The target is a bacterial protein containing a type I restriction enzyme R protein N-terminal domain, and the sequence used here may be just one domain of it. The site spans helices, strands and loops, with both hydrophobic and charged side chains.

Target sequence: MTKSHRPPILKPDETYTFRKYFELRFAPADILQELGVNLTRGTIDWPVSNNQISRLIDLKERLEEAMQRVSLTSEAARREVLIAPILLEVAHITESKINIEYPIEINQFLRGDLDYYLQSQHQVLVVEAKHADLTRGFTQLAVELIALDQWVEGDEPILYGAVTTGDIWQFGSFQRENKLITQDLMLYRVPTDLEMLMQILVGILT

The starting binder, a nanobody of 113 residues: DVQLQASGGGSVQAGGSLRLSCVASQNIEDLNNMGWYRQVPGSQRERVALIFARFTIYAGSVEGRFTISRDNAKNSIYLQMNNLKPEDSAVYYCRANLRKSYWGQGTQVTVSS

Co-folded model of the target and the binder:
């Protein structure tokens, strides 16, 4: 933390929903620093999954047809035909519960709805949907992970999430003890990287 | 695990002052979320004052009258309560959030009209 003369980004007398962070035009690291969290870009070590995904081919074909037939200009379309099918298959494999539009309120800086919140016996996962601009979308995801850290009681040292347009996925992690968000350098494309994407999502929740 | 010990409660007349203290069993310098809550029997605990990152946040009913502070050298947080009113009577609990909520045992505040 620096002793800076610049005005603070976040104002104590205002309310900030998760979506409002998407609209802020400040550097993500500076925004997160005001919430007491550091940001780095790097490689995330994923929990290893060797599960055979028996319905992968069927899922891939469904996604490919949706991309041909559906206009994907809106977040809603992407959620319905790209993101939800992937997350439903992940939930099937991991026996997870999916909450859609899950409300959280910690305080005036940490509140709003999580687009998708998956819970397994072992871990949780947040997925934030955007129609475009995954760079600013990642700031919103990071704030959602900070809120989730305050919401979830348990000993898991790392919380995971993803921001996605449905056809491109970017992961983040929050090391809870170190107060560190890592933005993954890798992007995963659907359908090209679907198998790896699924193994990561399943591995997080297993 | 973090253990929290709250103290400083008591009985005062309306308009009086009290200072609550909460001592933590470990270093609090890196904690981002600490505060004071209060509970009247039969009601849910309500947030009174919170230190969250670089911010302090107060319930509207106590703003301007109560001040939360921390002393990292003593692993302590404090609640200075001025101009107390009978409706401030409650059991006051300190809370720290690391990877889960840790609560102190509470200290009774009673304000007579």
């Amino acid at each position: 933390m620096t002793k800076s003369h610049r005005p603070p980004i976040l104002k104590p007398d205002e309310t900030y929903t998760f979506r409002k962070y998407f609209e802020l035009r400040f550097a993500p690291a500076d925004i997160l620093q005001e919430l007491g969290v550091n940001l780095t870009r790097g490689t995330i070590d994923w929990p290893v999954s060797n599960n055979q995904i028996s319905r992968l081919i069927d899922l891939k074909e469904r996604l490919e047809e949706a991309m041909q037939r559906v206009s994907l200009t809106s977040e809603a379309a992407r959620r319905e035909v790209l993101i939800a099918p992937i997350l439903l298959e992940v939930a099937h494999i991991t026996e997870s519960k999916i909450n859609i539009e899950y409300p959280i309120e910690i305080n005036q800086f940490l509140r709003g709805d999580l687009d998708y919140y998956l819970q397994s016996q072992h871990q949780v996962l947040v997925v934030e949907a955007k129609h475009a601009d995954l760079t600013r979308g990642f700031t919103q995801l990071a704030v959602e992970l900070i809120a989730l850290d305050q919401w979830v009681e348990g000993d898991e040292p790392i919380l995971y999430g993803a921001v996605t347009t449905g056809d491109i996925w970017q992961f983040g992690s929050f090391q809870r003890e170190n107060k560190l968000i890592t933005q993954d350098l890798m992007l995963y494309r659907v359908p090209t990287d679907l198998e790896m994407l699924m193994q990561i999502l399943v591995g997080i929740l297993t | 695990d973090v253990q929290l010990q709250a103290s400083g409660g008591g009985s005062v007349q309306a308009g009086g002052s009290l200072r609550l203290s909460c001592v933590a069993s470990q270093n609090i310098e890196d904690l981002n979320n600490m505060g004071w809550y209060r509970q009247v029997p039969g009601s849910q605990r309500e947030r009174v004052a919170l230190i969250f990152a670089r911010f302090t946040i107060y319930a509207g009913s106590v703003e301007g009258r109560f001040t939360i502070s921390r002393d990292n050298a003593k692993n302590s947080i404090y609640l200075q309560m001025n101009n107390l009113k009978p409706e401030d009577s409650a059991v006051y609990y300190c809370r720290a959030n690391l990877r889960k909520s840790y609560w102190g045992q509470g200290t009774q505040v009673t304000v007579s009209s």

Both chains are numbered sequentially, with no antibody numbering scheme. All structures and binding changes here come from computation, not from laboratory measurement. Each mutant is made from the best design so far, called the parent, and compared with it.

We begin with K100R in the binder's CDR3. The starting design has no reliable pose, so K100 has no contacts to describe. If this mutant were built, would it beat the parent at binding the target?

Prediction: Most likely, yes. R100 rests against target E153. Arginine's broad, positively charged end may suit this acidic loop better than lysine's small amino group. K100R is carried forward.

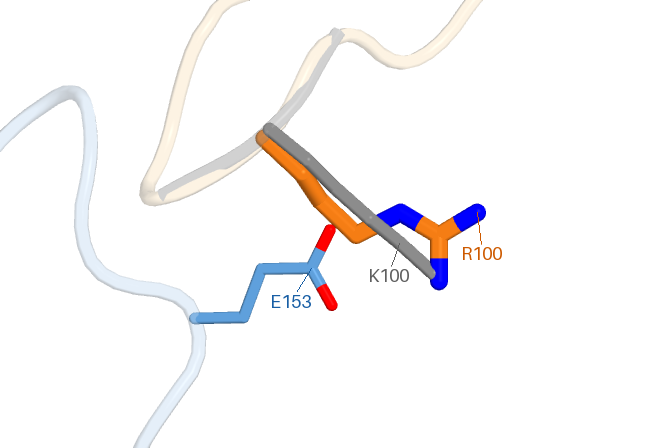
K100R near target E153, with the old binder laid onto the new pose, the old side chain gray, the new one orange and target residues blue. Dashes in these pictures mark polar contacts in a single prediction; the discussion ignores those that don't recur across predictions.

In CDR2, F55 lies against target L10, P12 and F109. Suppose we introduce F55L: what happens to binding?

Prediction: Binding decreases. The binder can no longer be placed with confidence. Leucine is still hydrophobic, which suggests that this patch prefers a flat aromatic face against its proline and phenylalanine rings.

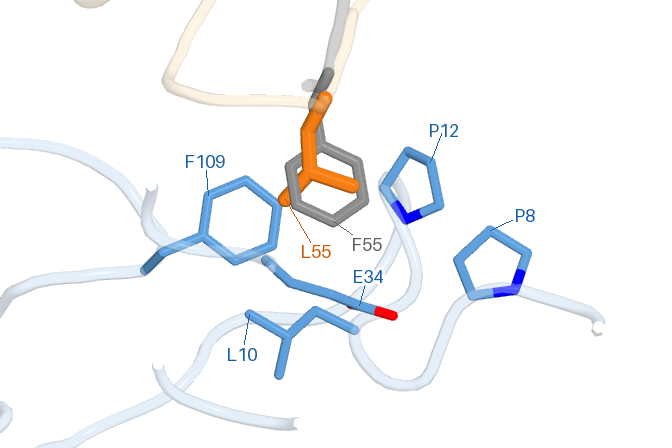
F55L with target P8, L10, P12, E34 and F109.

N32, in CDR1, only grazes target Q150. Does N32T favour binding or disfavour it?

Prediction: It disfavours it, and no dependable pose remains. So faint a contact does not explain the loss, though threonine's branching near the backbone might alter the loop's shape.

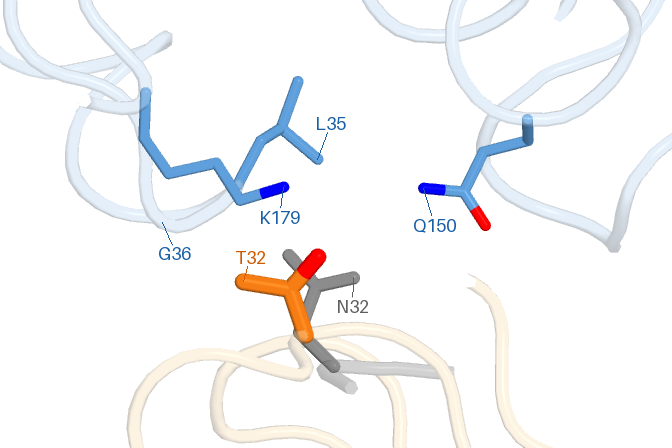
N32T with target L35, G36, Q150 and K179.

Return to the binder's F55 and its contacts with target L10, P12 and F109. Does binding rise after F55G?

Prediction: No, it falls steeply, and the pose becomes uncertain. Glycine removes the side chain and loosens the backbone, probably costing more than leucine because nothing is left to cover the patch.

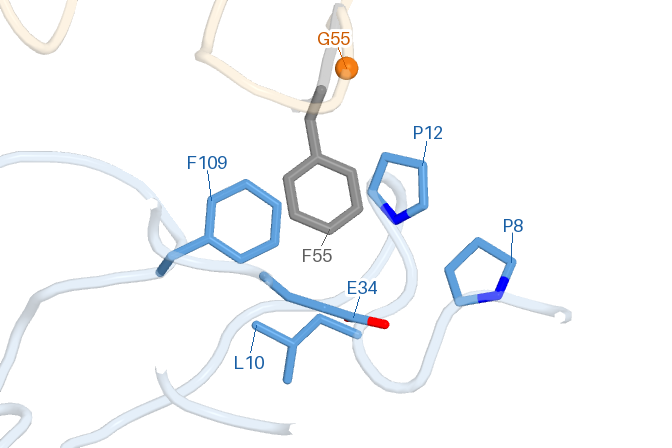
F55G laid onto the parent's pose, with target P8, L10, P12, E34 and F109.

Also in CDR2, I57 leans on target Q108 and F109. What does I57A do to affinity for the target?

Prediction: It lowers it. There is no convincing pose, and alanine is probably too short to reach the surface that isoleucine covers.

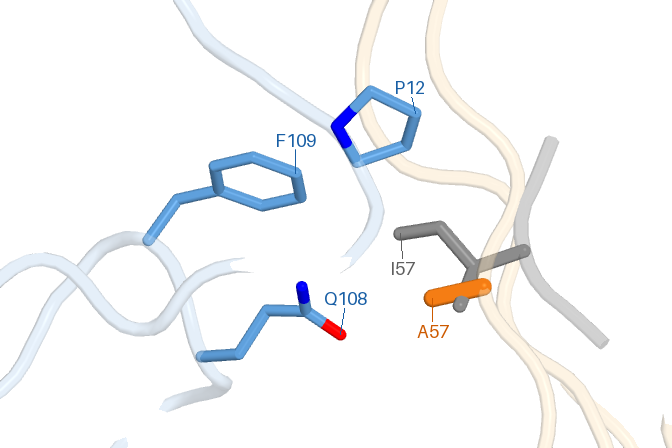
I57A with target P12, Q108 and F109.

In CDR3, N97 just brushes target Q150. Does the nanobody bind better with N97H?

Prediction: Yes, better. H97 sits against target D149 and Q150, its ring plausibly covering more of that helix. Elsewhere, binder L98 meets target E177, and binder S101 hydrogen-bonds to target E153 through backbone and side chain, while binder F52 and R100 lose their packing against target N107 and E153, respectively. N97H joins the parent.

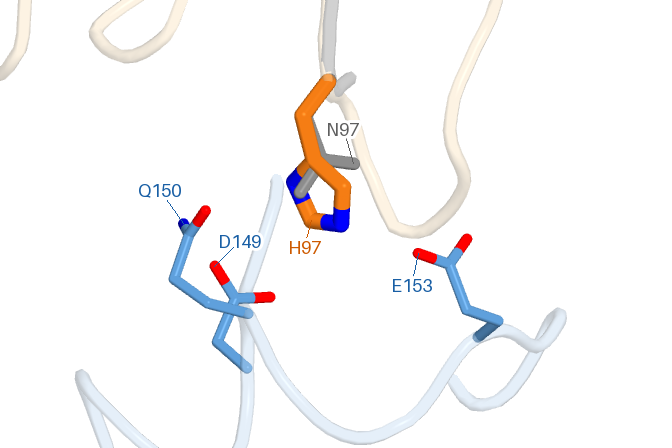
N97H with target D149, Q150 and E153, the old binder laid onto the new pose.

In this parent, I57 touches target N107 and F109. Would an I57F mutant bind more strongly?

Prediction: Probably not; it would fall short. F57 contacts target Q108 and F109, while binder F52 trades target L35 for Q150. The larger ring may nudge CDR2 out of its best fit.

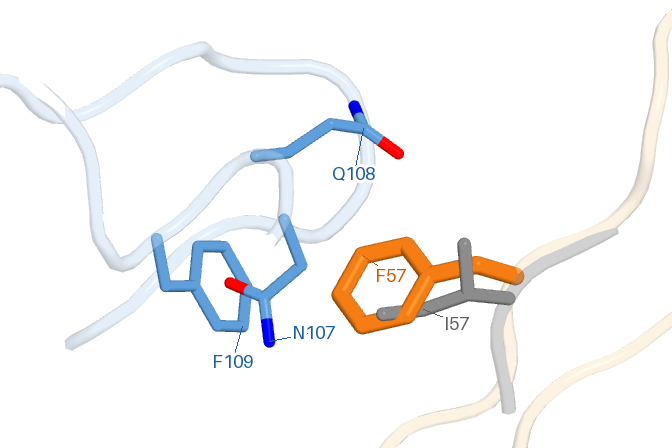
I57F with target N107, Q108 and F109.

N33 in CDR1 hydrogen-bonds to target Q150, and binder F55 still covers target L10, P12 and F109. What happens to binding if we introduce N33L and F55N together?

Prediction: Binding decreases sharply, leaving no trustworthy pose. Leucine cannot make the side-chain hydrogen bond, and asparagine is a poor match for a hydrophobic patch. Either or both could be responsible.

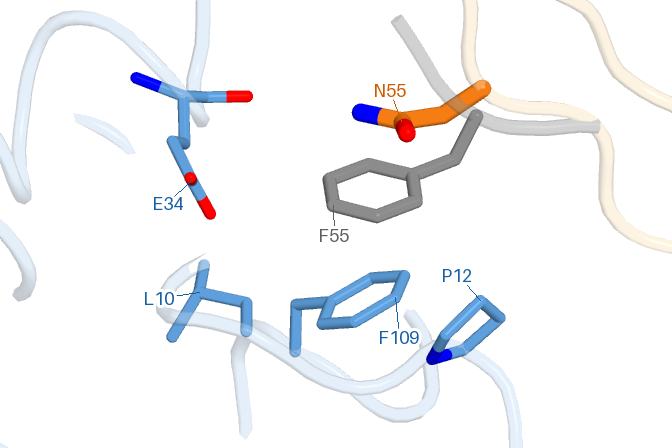
F55N laid onto the parent's pose, with target L10, P12, E34 and F109.

Now take D30S with R99Y. D30 in CDR1 scarcely reaches target K179. R99 in CDR3 lies along target D155, P157, R176 and E177, forms a salt bridge with E177, and hydrogen-bonds to the backbone of D155. Its own backbone bonds to target G154 and R176. Does the pair favour binding or disfavour it?

Prediction: It favours it. S30 remains marginal. Y99 keeps the backbone bonds to target G154 and R176, rests on P157 and R176, and hydrogen-bonds to E177, although binder S101 loses its bonds to target E153. The ring may fit well against proline and arginine, or removing aspartate may help near an acidic surface. Neither mutation is tested alone, and both are kept.

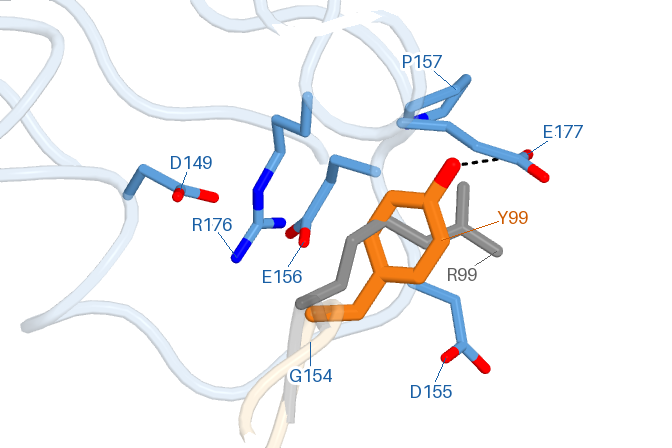
R99Y with target D149, G154, D155, E156, P157, R176 and E177.

Consider F55G, H97N and Y99R together. Binder F55 covers target L10, P12 and F109; binder H97 meets target D149 and Q150; and binder Y99 engages target G154, P157, R176 and E177. Does binding rise?

Prediction: No, it falls a long way, and the binder has no settled placement. F55G is already costly alone, and H97N undoes an earlier gain, so we learn little about Y99R itself.

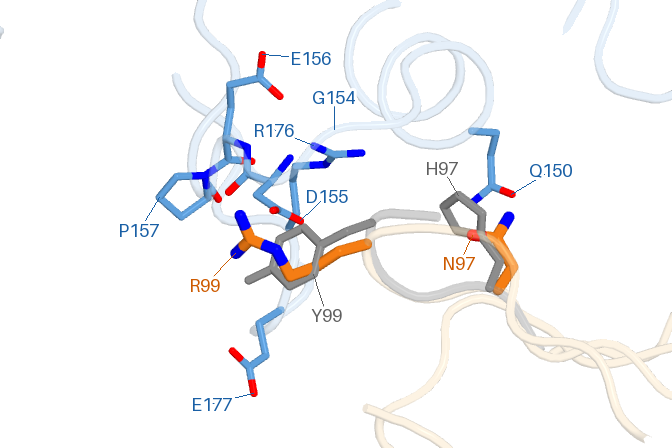
Y99R and H97N laid onto the parent's pose, with target Q150, G154 to P157, R176 and E177.

Next come N33S, I57L and L98R, one in each CDR. N33 touches and hydrogen-bonds to target Q150, I57 rests on target N107 and F109, and L98 skims target E177. What does the combination do to affinity?

Prediction: It raises it. S33 keeps the bond to target Q150, L57 lies against target Q108 and F109, and R98 forms a salt bridge with target E177. Binder Y99 gains contact with target D155, and binder S101 regains its bonds to target E153. The new charge pair is an appealing explanation, but the credit belongs to the set, and all three pass into the parent.

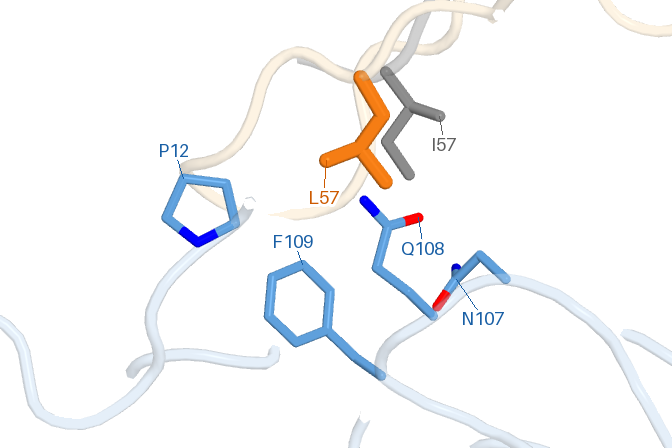
I57L with target P12, N107, Q108 and F109.

Binder S33 now bonds to target Q150, while F52 in CDR2 nestles against target L35, F109 and L110. Does the nanobody bind better with S33L and F52Q?

Prediction: No, far worse, with no credible pose. A hydrogen-bonding residue turns greasy and a greasy one turns polar, so both probably mismatch their surroundings, though their effects cannot be separated.

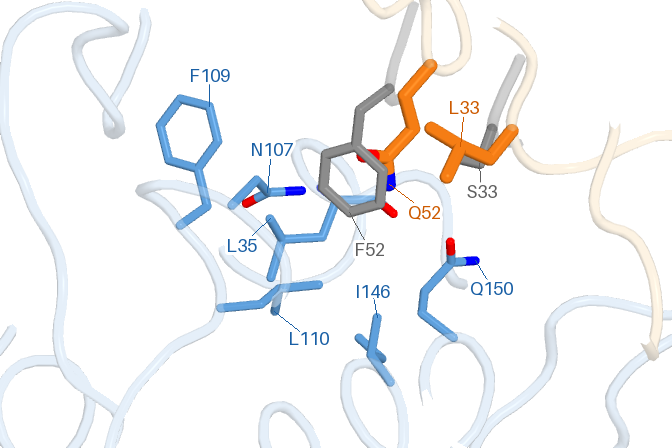
F52Q and S33L laid onto the parent's pose, with target L35, N107, F109, L110, I146 and Q150.

By now, binder N32 hydrogen-bonds to the backbone of target L35 and rests against target K179. If N32G were built, would it outdo the parent?

Prediction: Probably not; it would fall far short. G32 only grazes target Q150 and K179, and binder R54 and H97 lose their packing against target E34 and D149, respectively. Since threonine also fares poorly here, asparagine seems to help seat the surrounding loops.

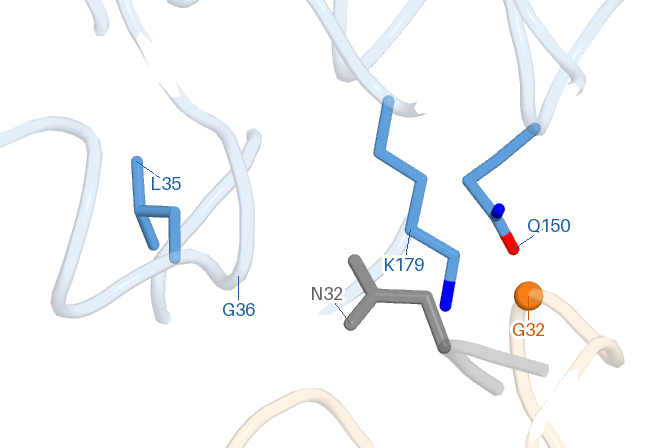
N32G with target L35, G36, Q150 and K179.

Binder S30 lightly touches target K179, and binder F52 sits against target L35, F109 and L110. If we introduce S30N and F52L, what happens to binding?

Prediction: Binding decreases greatly. N30 has no lasting contact, and L52 merely brushes target L35, N107, F109 and Q150. Binder N32 exchanges target L35 and K179 for a bond to D149, binder H97 loses a bond to target Q150, and binder R54 and F55 reach target P8. Losing the ring plausibly shifts the interface, although S30N may contribute.

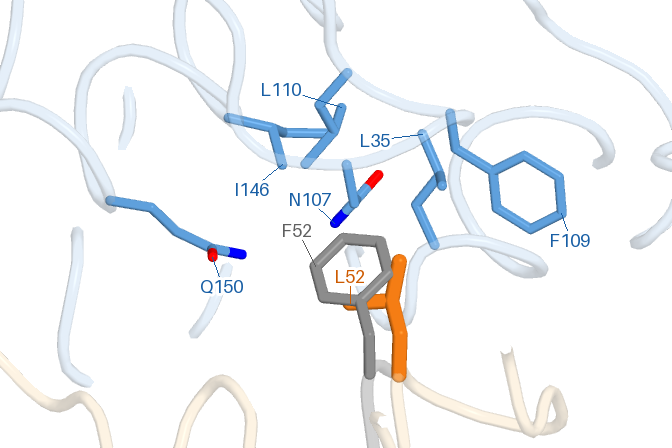
F52L with target L35, N107, F109, L110, I146 and Q150.

R54 in CDR2 and R98 in CDR3 form salt bridges with target E34 and E177, respectively. Do R54Y and R98N together favour binding or disfavour it?

Prediction: They strongly disfavour it. The binder adopts a different pose, in which Y54 has no consistent partner and N98 just reaches target M196. The lost charge pairs, singly or together, probably help orient the parent.

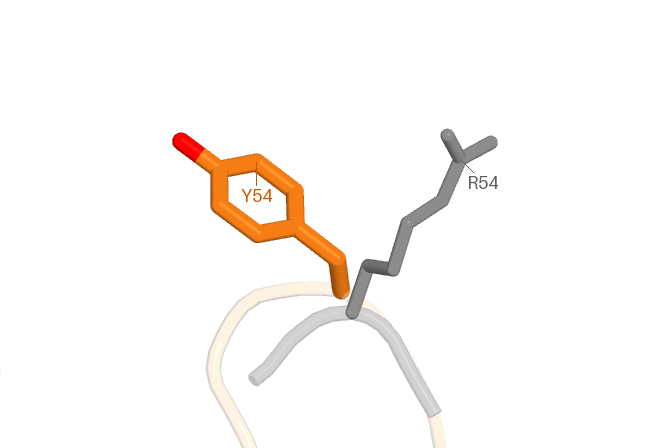
R54Y, the old binder laid onto the new pose, with no target residue near enough to draw.

Take S33K, R98P and Y99I. Binder S33 bonds to target Q150, binder R98 pairs with target E177, and binder Y99 engages target G154, D155, R176 and E177. Does binding rise after these mutations?

Prediction: No, it falls heavily, and no reliable pose emerges. Lysine may be too long for its space, proline removes a charge and constrains the backbone, and isoleucine lacks tyrosine's ring and hydroxyl. Any of these could matter.

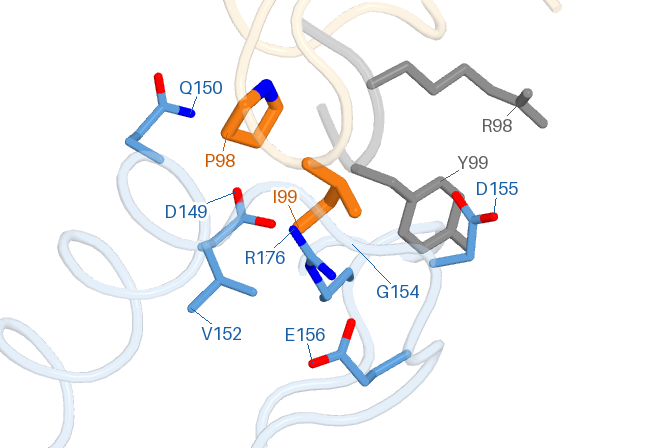
Y99I and R98P laid onto the parent's pose, with target D149, Q150, V152, G154 to E156 and R176.

Binder R100 lies against target E153 and now also forms a salt bridge with target D155. What does R100Y do to affinity?

Prediction: It lowers it substantially. Y100 still touches target E153, but the salt bridge is gone. Binder N32 moves from target L35 and K179 to D149 and Q150, and binder H97 switches a hydrogen bond from the backbone of target D149 to that of Q150. Packing apparently cannot replace charge here.

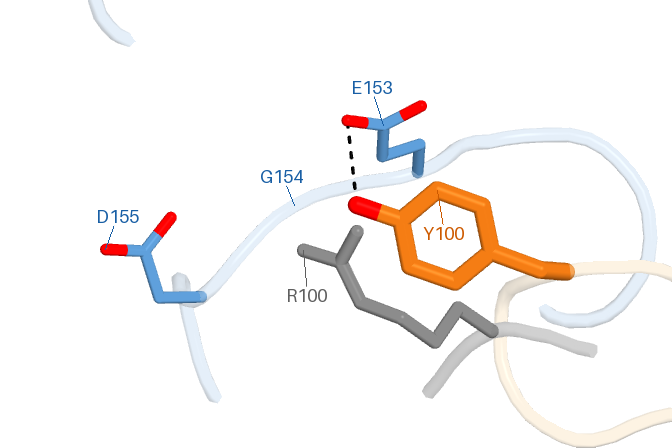
R100Y with target E153, G154 and D155.

Start again from R100, with the same contacts to target E153 and D155. Does the nanobody bind better with R100N?

Prediction: No, much worse. N100 touches target G154 and hydrogen-bonds to its backbone and to D155, while binder R54 gains contact with target P8. Neutral hydrogen bonds seem no substitute either. Since arginine also outperforms lysine, its shape probably matters along with its charge.

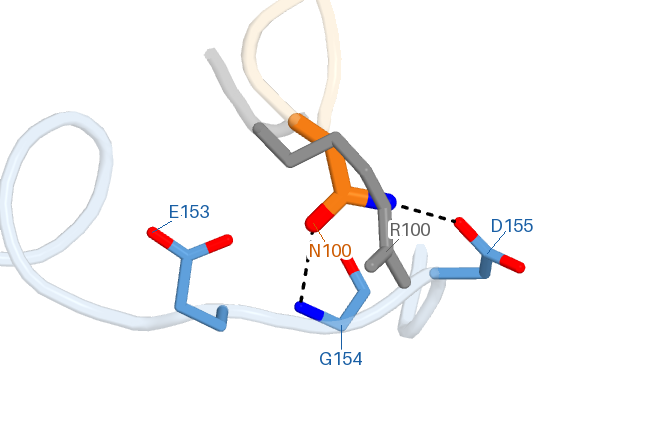
R100N with target E153, G154 and D155.

The best design overall carries D30S, N33S, I57L, N97H, L98R, R99Y and K100R. It is predicted to bind far better than the start, with a confidently modelled interface.

Its sequence: DVQLQASGGGSVQAGGSLRLSCVASQNIESLNSMGWYRQVPGSQRERVALIFARFTLYAGSVEGRFTISRDNAKNSIYLQMNNLKPEDSAVYYCRAHRYRSYWGQGTQVTVSS

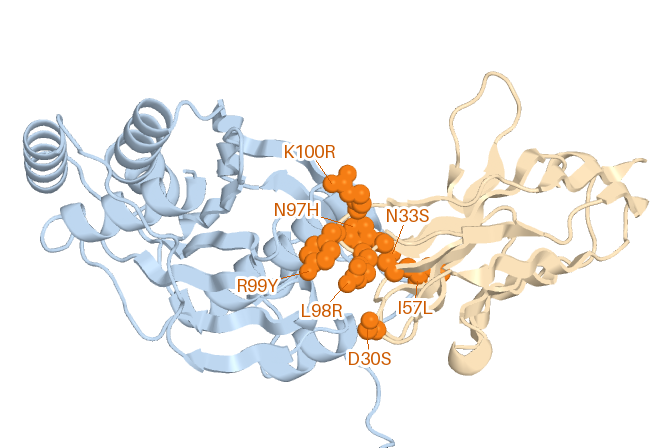
The whole final complex, with the target pale blue, the binder pale orange and side chains that differ from the start as orange spheres.

So what does this target want from a binder? On the hydrophobic surface formed by target L10, P12, L35, F109 and L110, the predictions favour phenylalanines at binder positions 52 and 55 and a medium-sized aliphatic residue at 57. Alongside them, binder A53 touches target L35, binder R54 pairs with target E34, and framework R47 bonds to the backbone of target I106.

Around target D149 and Q150, they favour histidine at binder position 97 and a small hydrogen-bonding residue at 33, with asparagine at 32 reaching the backbone of target L35. Facing the acidic E153, D155 and E177 of the target, they favour a CDR3 with arginines at 98 and 100, tyrosine at 99 and a hydrogen-bonding serine at 101.

The evidence is cleanest for binder positions 32, 55, 57, 97 and 100, each mutated alone; the rest depends on combined mutations or modelled contacts. The predictions argue against stripping the rings from CDR2, making 57 tiny or aromatic, replacing N32, putting a large side chain at 33, or neutralising the arginines that face the target's acidic residues.